Mutating a minibinder against a human MAM domain

The site posed a problem of mixed chemistry: mostly loops, it set a few exposed hydrophobic side chains among many charged and polar groups. A binder had to cover the former while replacing any hydrogen bonds to water that it took from the latter. The target was a MAM domain of human MAM and LDL-receptor class A domain-containing protein 1.

Target sequence: GRCDFEFDLCSWKQEKDEDFDWNLKASSIPAAGTEPAADHTLGNSSGHYIFIKSLFPQQPMRAARISSPVISKRSKNCKIIFHYHMYGNGIGALTLMQVSVTNQTKVLLNLTVEQGNFWRREELSLFGDEDFQLKFEGRVGKGQRGDIALDDIVLTENCLS

Starting minibinder, 63 residues: GLTFRELFRLAEKAAEDLIKELDDDDDPSPPDVLLRPRRDGSTITFKVMVVKGNKTARVILTN

Structure prediction before any mutation:
Amino acid sequence: GRCDFEFDLCSWKQEKDEDFDWNLKASSIPAAGTEPAADHTLGNSSGHYIFIKSLFPQQPMRAARISSPVISKRSKNCKIIFHYHMYGNGIGALTLMQVSVTNQTKVLLNLTVEQGNFWRREELSLFGDEDFQLKFEGRVGKGQRGDIALDDIVLTENCLS
Amino acid sequence: GLTFRELFRLAEKAAEDLIKELDDDDDPSPPDVLLRPRRDGSTITFKVMVVKGNKTARVILTN
Repeated sequence: GRCDFEFDLCSWKQEKDEDFDWNLKASSIPAAGTEPAADHTLGNSSGHYIFIKSLFPQQPMRAARISSPVISKRSKNCKIIFHYHMYGNGIGALTLMQVSVTNQTKVLLNLTVEQGNFWRREELSLFGDEDFQLKFEGRVGKGQRGDIALDDIVLTENCLS
Repeated sequence: GLTFRELFRLAEKAAEDLIKELDDDDDPSPPDVLLRPRRDGSTITFKVMVVKGNKTARVILTN
């Protein structure tokens, strides 16, 4: 299914970590600094996305993770499509991980530098010998400002639960 | 009980109040506003945090 964050986190869950989670962008709160000027879904300031933000000098190098539902190893032609915005000198990393139900981890994407002030799209095919979850981890760096935002996360219909 | 969307709207209103609480005529920079939802079964919690300079204000809302 698709998550555009307009109404909730869909089936994605924040992993336990005290006081550093993915933030849900409010439509009534203006974009600031290195935040996207508009969300990807609606293309305007009233849309929603999730993000992490550098709060230099507070909380450097902290990370947040959000996890998908379990995806069956029986899935054929299962793909994830997602959109990201990574801008500012405080970017640490955006990491997409595939974690099996026996905790074997495969890194599918690891972006460690800012990607410009515009939304980018990524599409990845998913394979596994075991049932697995996908996890997005956003990490702030030591720079003064930097945001990592995610929107329009799609698991294709062939991704079975 | 409150739905996610209803609680989200309350979190947005709470953030606006916290922004006013931290307003400082001597610091015109925009505050950082962080709405952190969590769901555990039917329980939805929003941790609302506003940061301006070295000041932080927060509130927790739950359904």

The binder met the target mainly through its first helix and first strand. Each mutant was made from, and compared with, the parent sequence, meaning the best design up to that point. All structures, and all gains, losses and ties, were computed rather than measured.

1. Phe4 to Leu changed a helix residue of the binder that lay against target Phe7, Asp8 and Leu24. Predicted binding was about the same, and the parent sequence stayed. Leucine kept the first two contacts but no longer reached Leu24, which suggested that the ring's extra reach was dispensable.

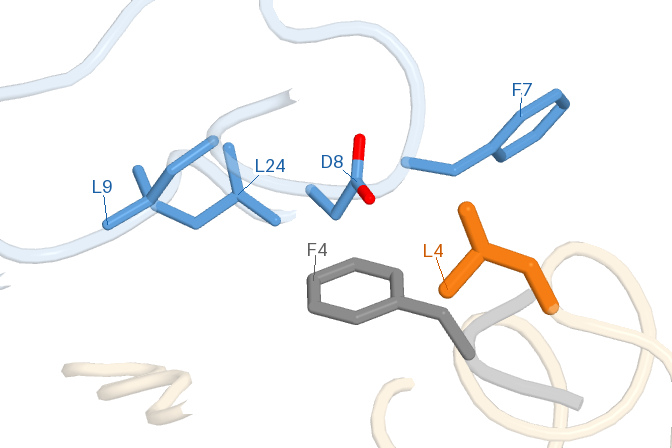
Binder Phe4 to Leu, with the old side chain gray, the new one orange, and target Phe7, Asp8, Leu9 and Leu24 blue. Here and below, any dashes link polar atoms that lie close in one sampled model; the text follows the consensus of the predictions, so the two can differ.

2. Glu16 to Asn, further along the helix, replaced a side chain that hydrogen-bonded to target Ser28. The prediction hardly moved, and the mutation was not kept. Asparagine also bonded to Ser28, so a shorter, neutral group apparently served that hydroxyl equally well.

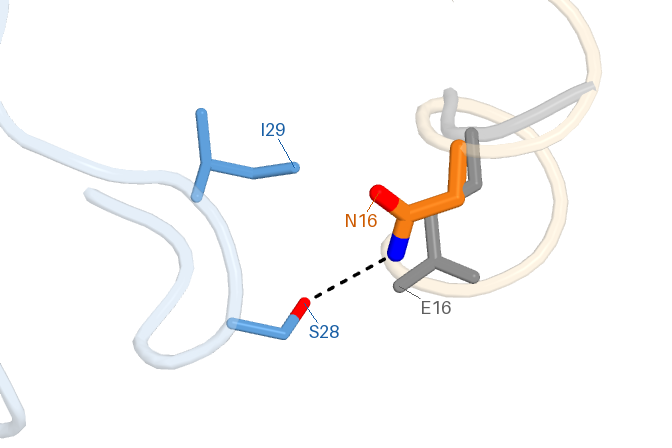
Binder Glu16 to Asn beside target Ser28 and Ile29.

3. Glu16 to Leu altered the same partner of target Ser28, while Lys47 to Tyr changed a second-strand residue that grazed target Asp19. This mutant was expected to be a weaker binder and was dropped. Leu16 traded the hydrogen bond for packing against target Ile29, and Tyr47 made no lasting contact. Either mutation could have been responsible.

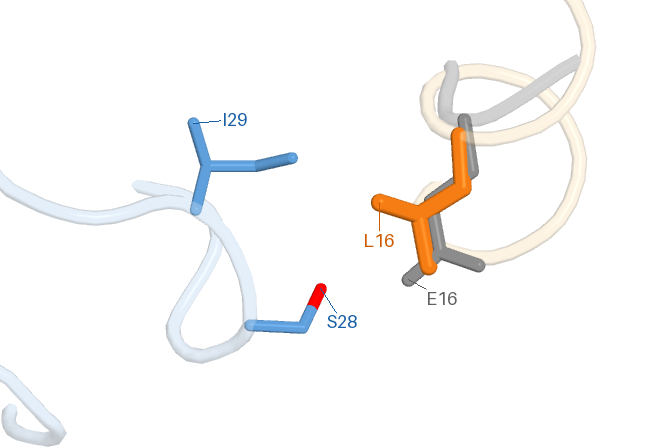
Binder Glu16 to Leu with target Ser28 and Ile29.

4. Phe4 to Arg put a positive charge where the ring had touched target Phe7, Asp8 and Leu24. Predicted binding was stronger, and the mutant became the parent sequence. Arg4 formed a salt bridge with Asp8, while binder Phe8 picked up a contact with target Phe7. Since leucine had made no difference here, the charge pair was the likely source of the benefit.

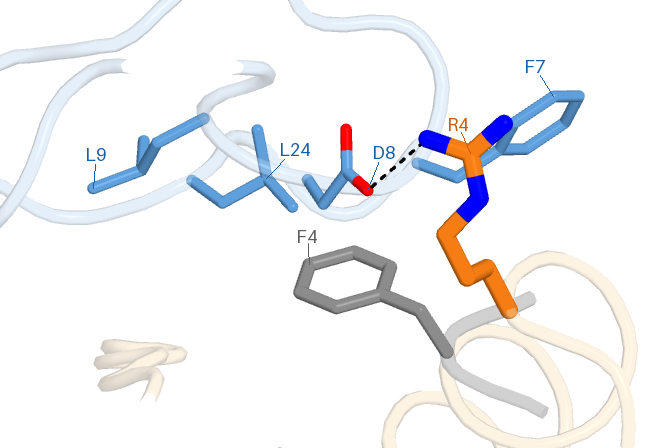
Binder Phe4 to Arg among target Phe7, Asp8, Leu9 and Leu24.

5. Glu16 to Arg came with Arg36 to Ser in the first strand. Glu16 had bonded to target Ser28, while Arg36 had rested on target Asp21 and hydrogen-bonded to Asn23 and the backbone of Asp19. There was a slight predicted gain, and both mutations were carried forward. Arg16 retained a bond to Ser28, and Ser36 donated one to Asp21. A small hydroxyl may have suited that carboxylate, but the two effects could not be separated.

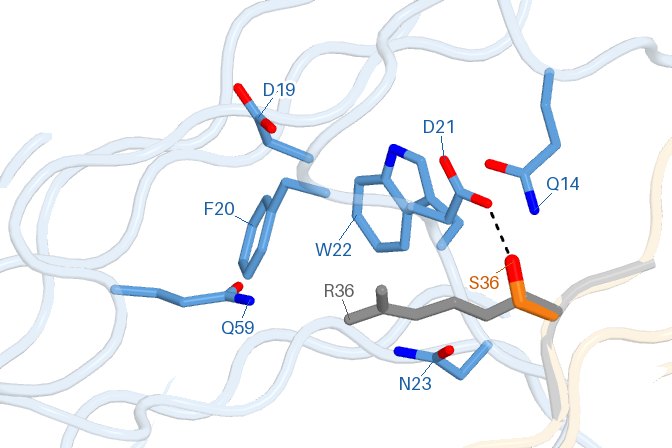
Binder Arg36 to Ser near target Asp19, Asp21 and Asn23.

6. Asp32 to Phe and Leu35 to Glu both fell in the first strand. Asp32, though close to the like charge of target Glu35, had paired with target Lys53 and touched Leu55. Leu35 had packed against target Ala26 and shared a backbone hydrogen bond with Leu24. The predicted loss was large, and the pair was discarded. The binder could no longer be placed reliably, so its new contacts were unknown. Removing a salt bridge and putting a charge at a nonpolar contact were both plausible causes.

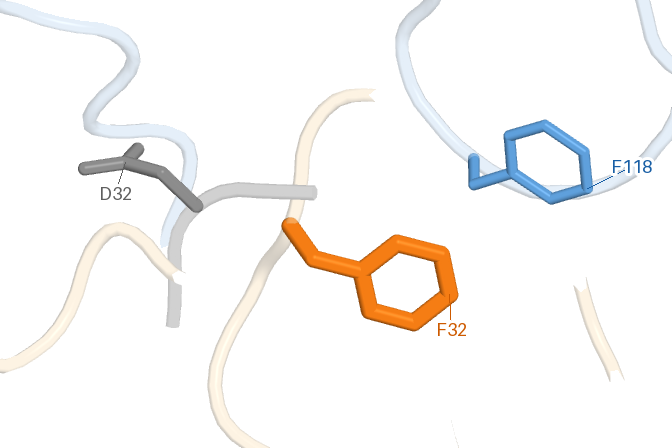
Binder Asp32 to Phe with target Phe118, the old binder superimposed on the new pose.

7. Lys20 to Ala trimmed a helix residue with no persistent target contact, and Arg39 to Glu reversed a first-strand charge that sat against target Lys13. Predicted binding was slightly stronger, making this the new parent sequence. Ala20 stayed clear of the target, and Glu39 only brushed Lys13. Relief of repulsion between two positive side chains was a reasonable explanation, although neither mutation was tested alone.

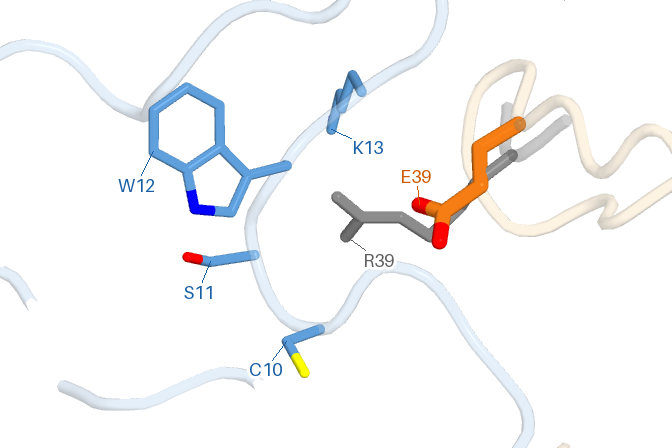
Binder Arg39 to Glu alongside target Cys10, Ser11, Trp12 and Lys13.

8. Leu35 to Tyr enlarged the strand residue that met target Leu24 and Ala26, and Lys47 to Arg changed one that by now formed a salt bridge with target Asp19. The mutant was expected to be a much weaker binder and was set aside. Tyr35 kept the backbone bond but packed against Leu24 instead of Ala26, and Arg47 only skimmed target Asp19 and Asp21. Binder Glu12 also lost its hold on target Ala26 and Ser27. The bulky ring may have disturbed the helix, though the missing salt bridge could also have mattered.

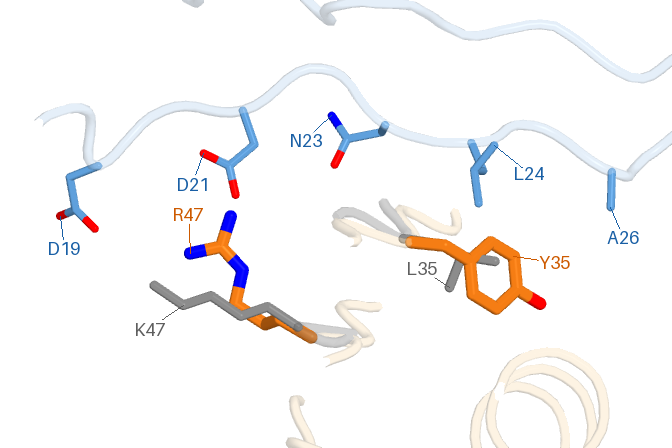
Binder Leu35 to Tyr and Lys47 to Arg with target Asp19, Asp21, Leu24 and Ala26.

9. Arg4 to Tyr replaced the side chain that leaned on target Phe7 and paired with Asp8. Predicted binding was far weaker, so arginine stayed. Tyrosine touched target Phe7, Asp8 and Leu24, as the original phenylalanine had, but offered no salt bridge, and binder Glu12 lost its bonds to target Ser27. This supported the inference that charge mattered more than aromatic packing at position 4.

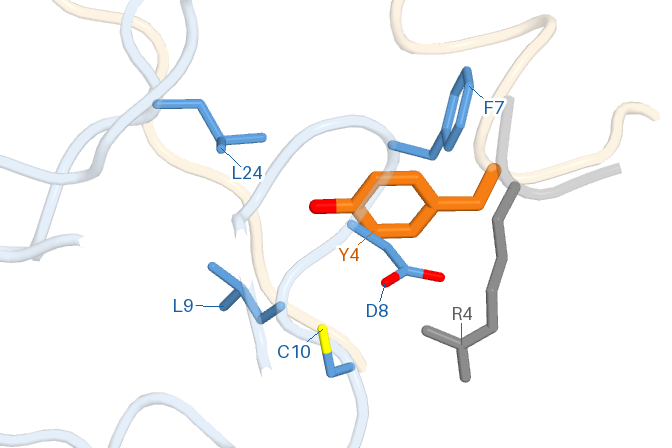
Binder Arg4 to Tyr near target Phe7, Asp8 and Leu24.

10. Arg16 to Glu and Ser36 to Arg restored two starting residues. In the parent sequence, Arg16 now scarcely reached target Ser28, while Ser36 lay on target Asp21 and bonded to Asn23. The result was a predicted loss, and the reversal was rejected. Glu16 regained its bond to Ser28, and Arg36 its bond to the backbone of target Asp19. Those contacts did not explain the outcome, but its direction agreed with mutant 5.

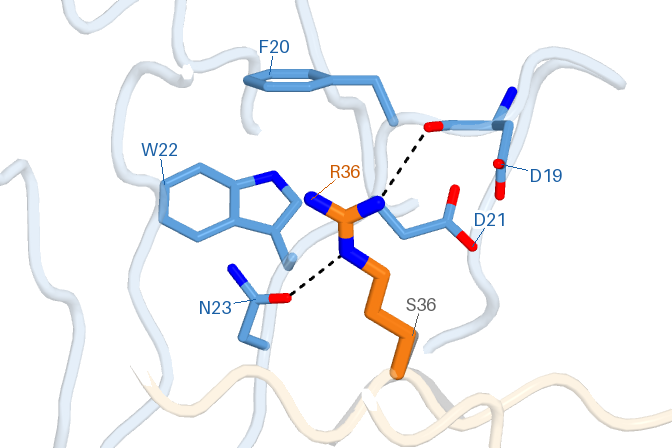
Binder Ser36 to Arg beside the target stretch from Asp19 to Asn23.

11. Leu34 to Val shortened a strand residue nestled against target Asn23 and Phe51, and Ser36 to Arg again replaced the serine at target Asp21 and Asn23. A large predicted loss followed, and neither was kept. Val34 reached Asn23 but not Phe51, while Arg36 bonded to Asn23 and the backbone of target Asp19. Losing the hydrophobic contact probably contributed, but the arginine, also present in mutant 10, may have shared the cost.

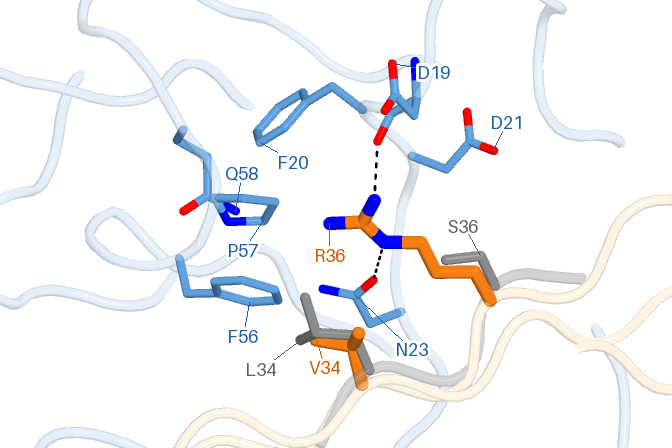
Binder Leu34 to Val and Ser36 to Arg with target Asp19, Asp21, Asn23 and Phe56.

12. Arg5 to Trp and Ile19 to Trp placed large rings on the helix, where Arg5 had contacted target Phe7 and Ile19 had just reached target Ile29. Predicted binding was weaker, and the parent sequence stood. Trp5 still met Phe7 and Trp19 found target Pro30, but binder Glu12 lost a bond to target Ser27 and binder Leu35 left target Ala26. The added bulk may have shifted how the binder sat.

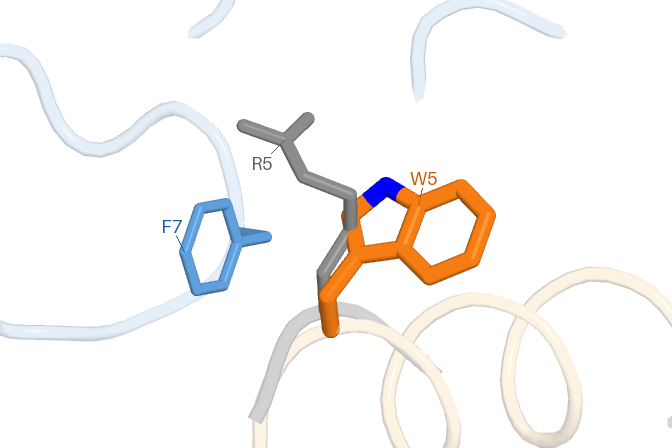
Binder Arg5 to Trp next to target Phe7.

13. Glu12 to Thr shortened the helix residue that covered target Ala26 and hydrogen-bonded to Ser27, while Pro30 to Met changed a binder loop residue in marginal contact with target Ala32. The mutant was expected to bind about equally well and was not adopted. Thr12 packed against target Ala26 and Ile29, and Met30 against the target's own Pro30. New packing may have offset the lost hydrogen bonds.

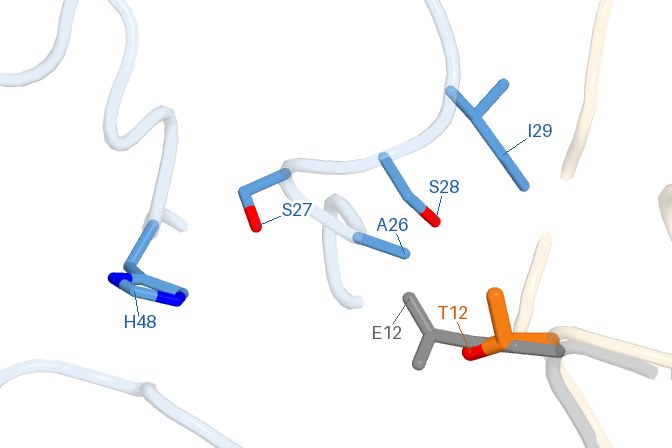
Binder Glu12 to Thr with target Ala26, Ser27, Ser28 and Ile29.

14. Ser36 to His and Arg38 to Val both altered the first strand. Ser36 had contacted target Asp21 and Asn23. Arg38 had lain along target Gln14 and Lys16, bonded to the backbone of Glu18 and formed a salt bridge with Asp21. Predicted binding was much weaker, and the mutant was discarded. His36 hydrogen-bonded to Asp21, but Val38 made only glancing contact with Lys16, and binder Lys47 lost its salt bridge to target Asp19. Removing arginine from this acidic loop seemed the likelier cause, though histidine could not be excluded.

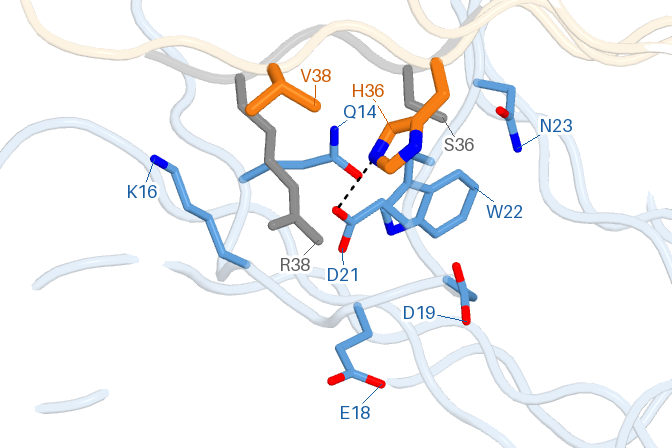
Binder Ser36 to His and Arg38 to Val among target Gln14, Lys16, Glu18 and Asp21.

The best design overall was mutant 7, which carried Phe4 to Arg, Glu16 to Arg, Lys20 to Ala, Arg36 to Ser and Arg39 to Glu. It was expected to be a far stronger binder than the starting design, and its interface was modelled with moderate confidence.

Final sequence: GLTRRELFRLAEKAARDLIAELDDDDDPSPPDVLLSPREDGSTITFKVMVVKGNKTARVILTN

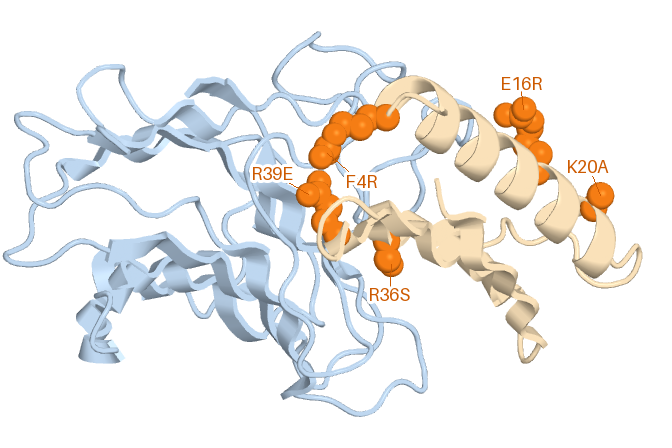
The whole final complex, with the target pale blue, the binder pale orange and the side chains that differ from the start as orange spheres.

For this target, the predictions favored positive side chains facing its aspartates. The clearest case was binder Arg4 at target Asp8; support for binder Arg38 at target Asp21 and binder Lys47 at target Asp19 came from modelled contacts and paired mutations. The first strand carried much of the interface, and the favored designs kept its Asp32 near target Lys53 and Arg145, its Leu34 against target Phe51, and its Leu35 along target Leu24 and Ala26. Binder Phe8, Pro37 and Phe46 also covered target Leu24 but were never varied.

Smaller preferences, each seen as a pair, were for binder Arg16 with Ser36 and Ala20 with Glu39, the latter pair removing a positive charge beside target Lys13. The predictions argued against an uncharged residue at binder position 4, tryptophans at 5 and 19 together, and combinations that shortened Leu34, made position 35 bulky or charged, or gave up the strand's salt bridges.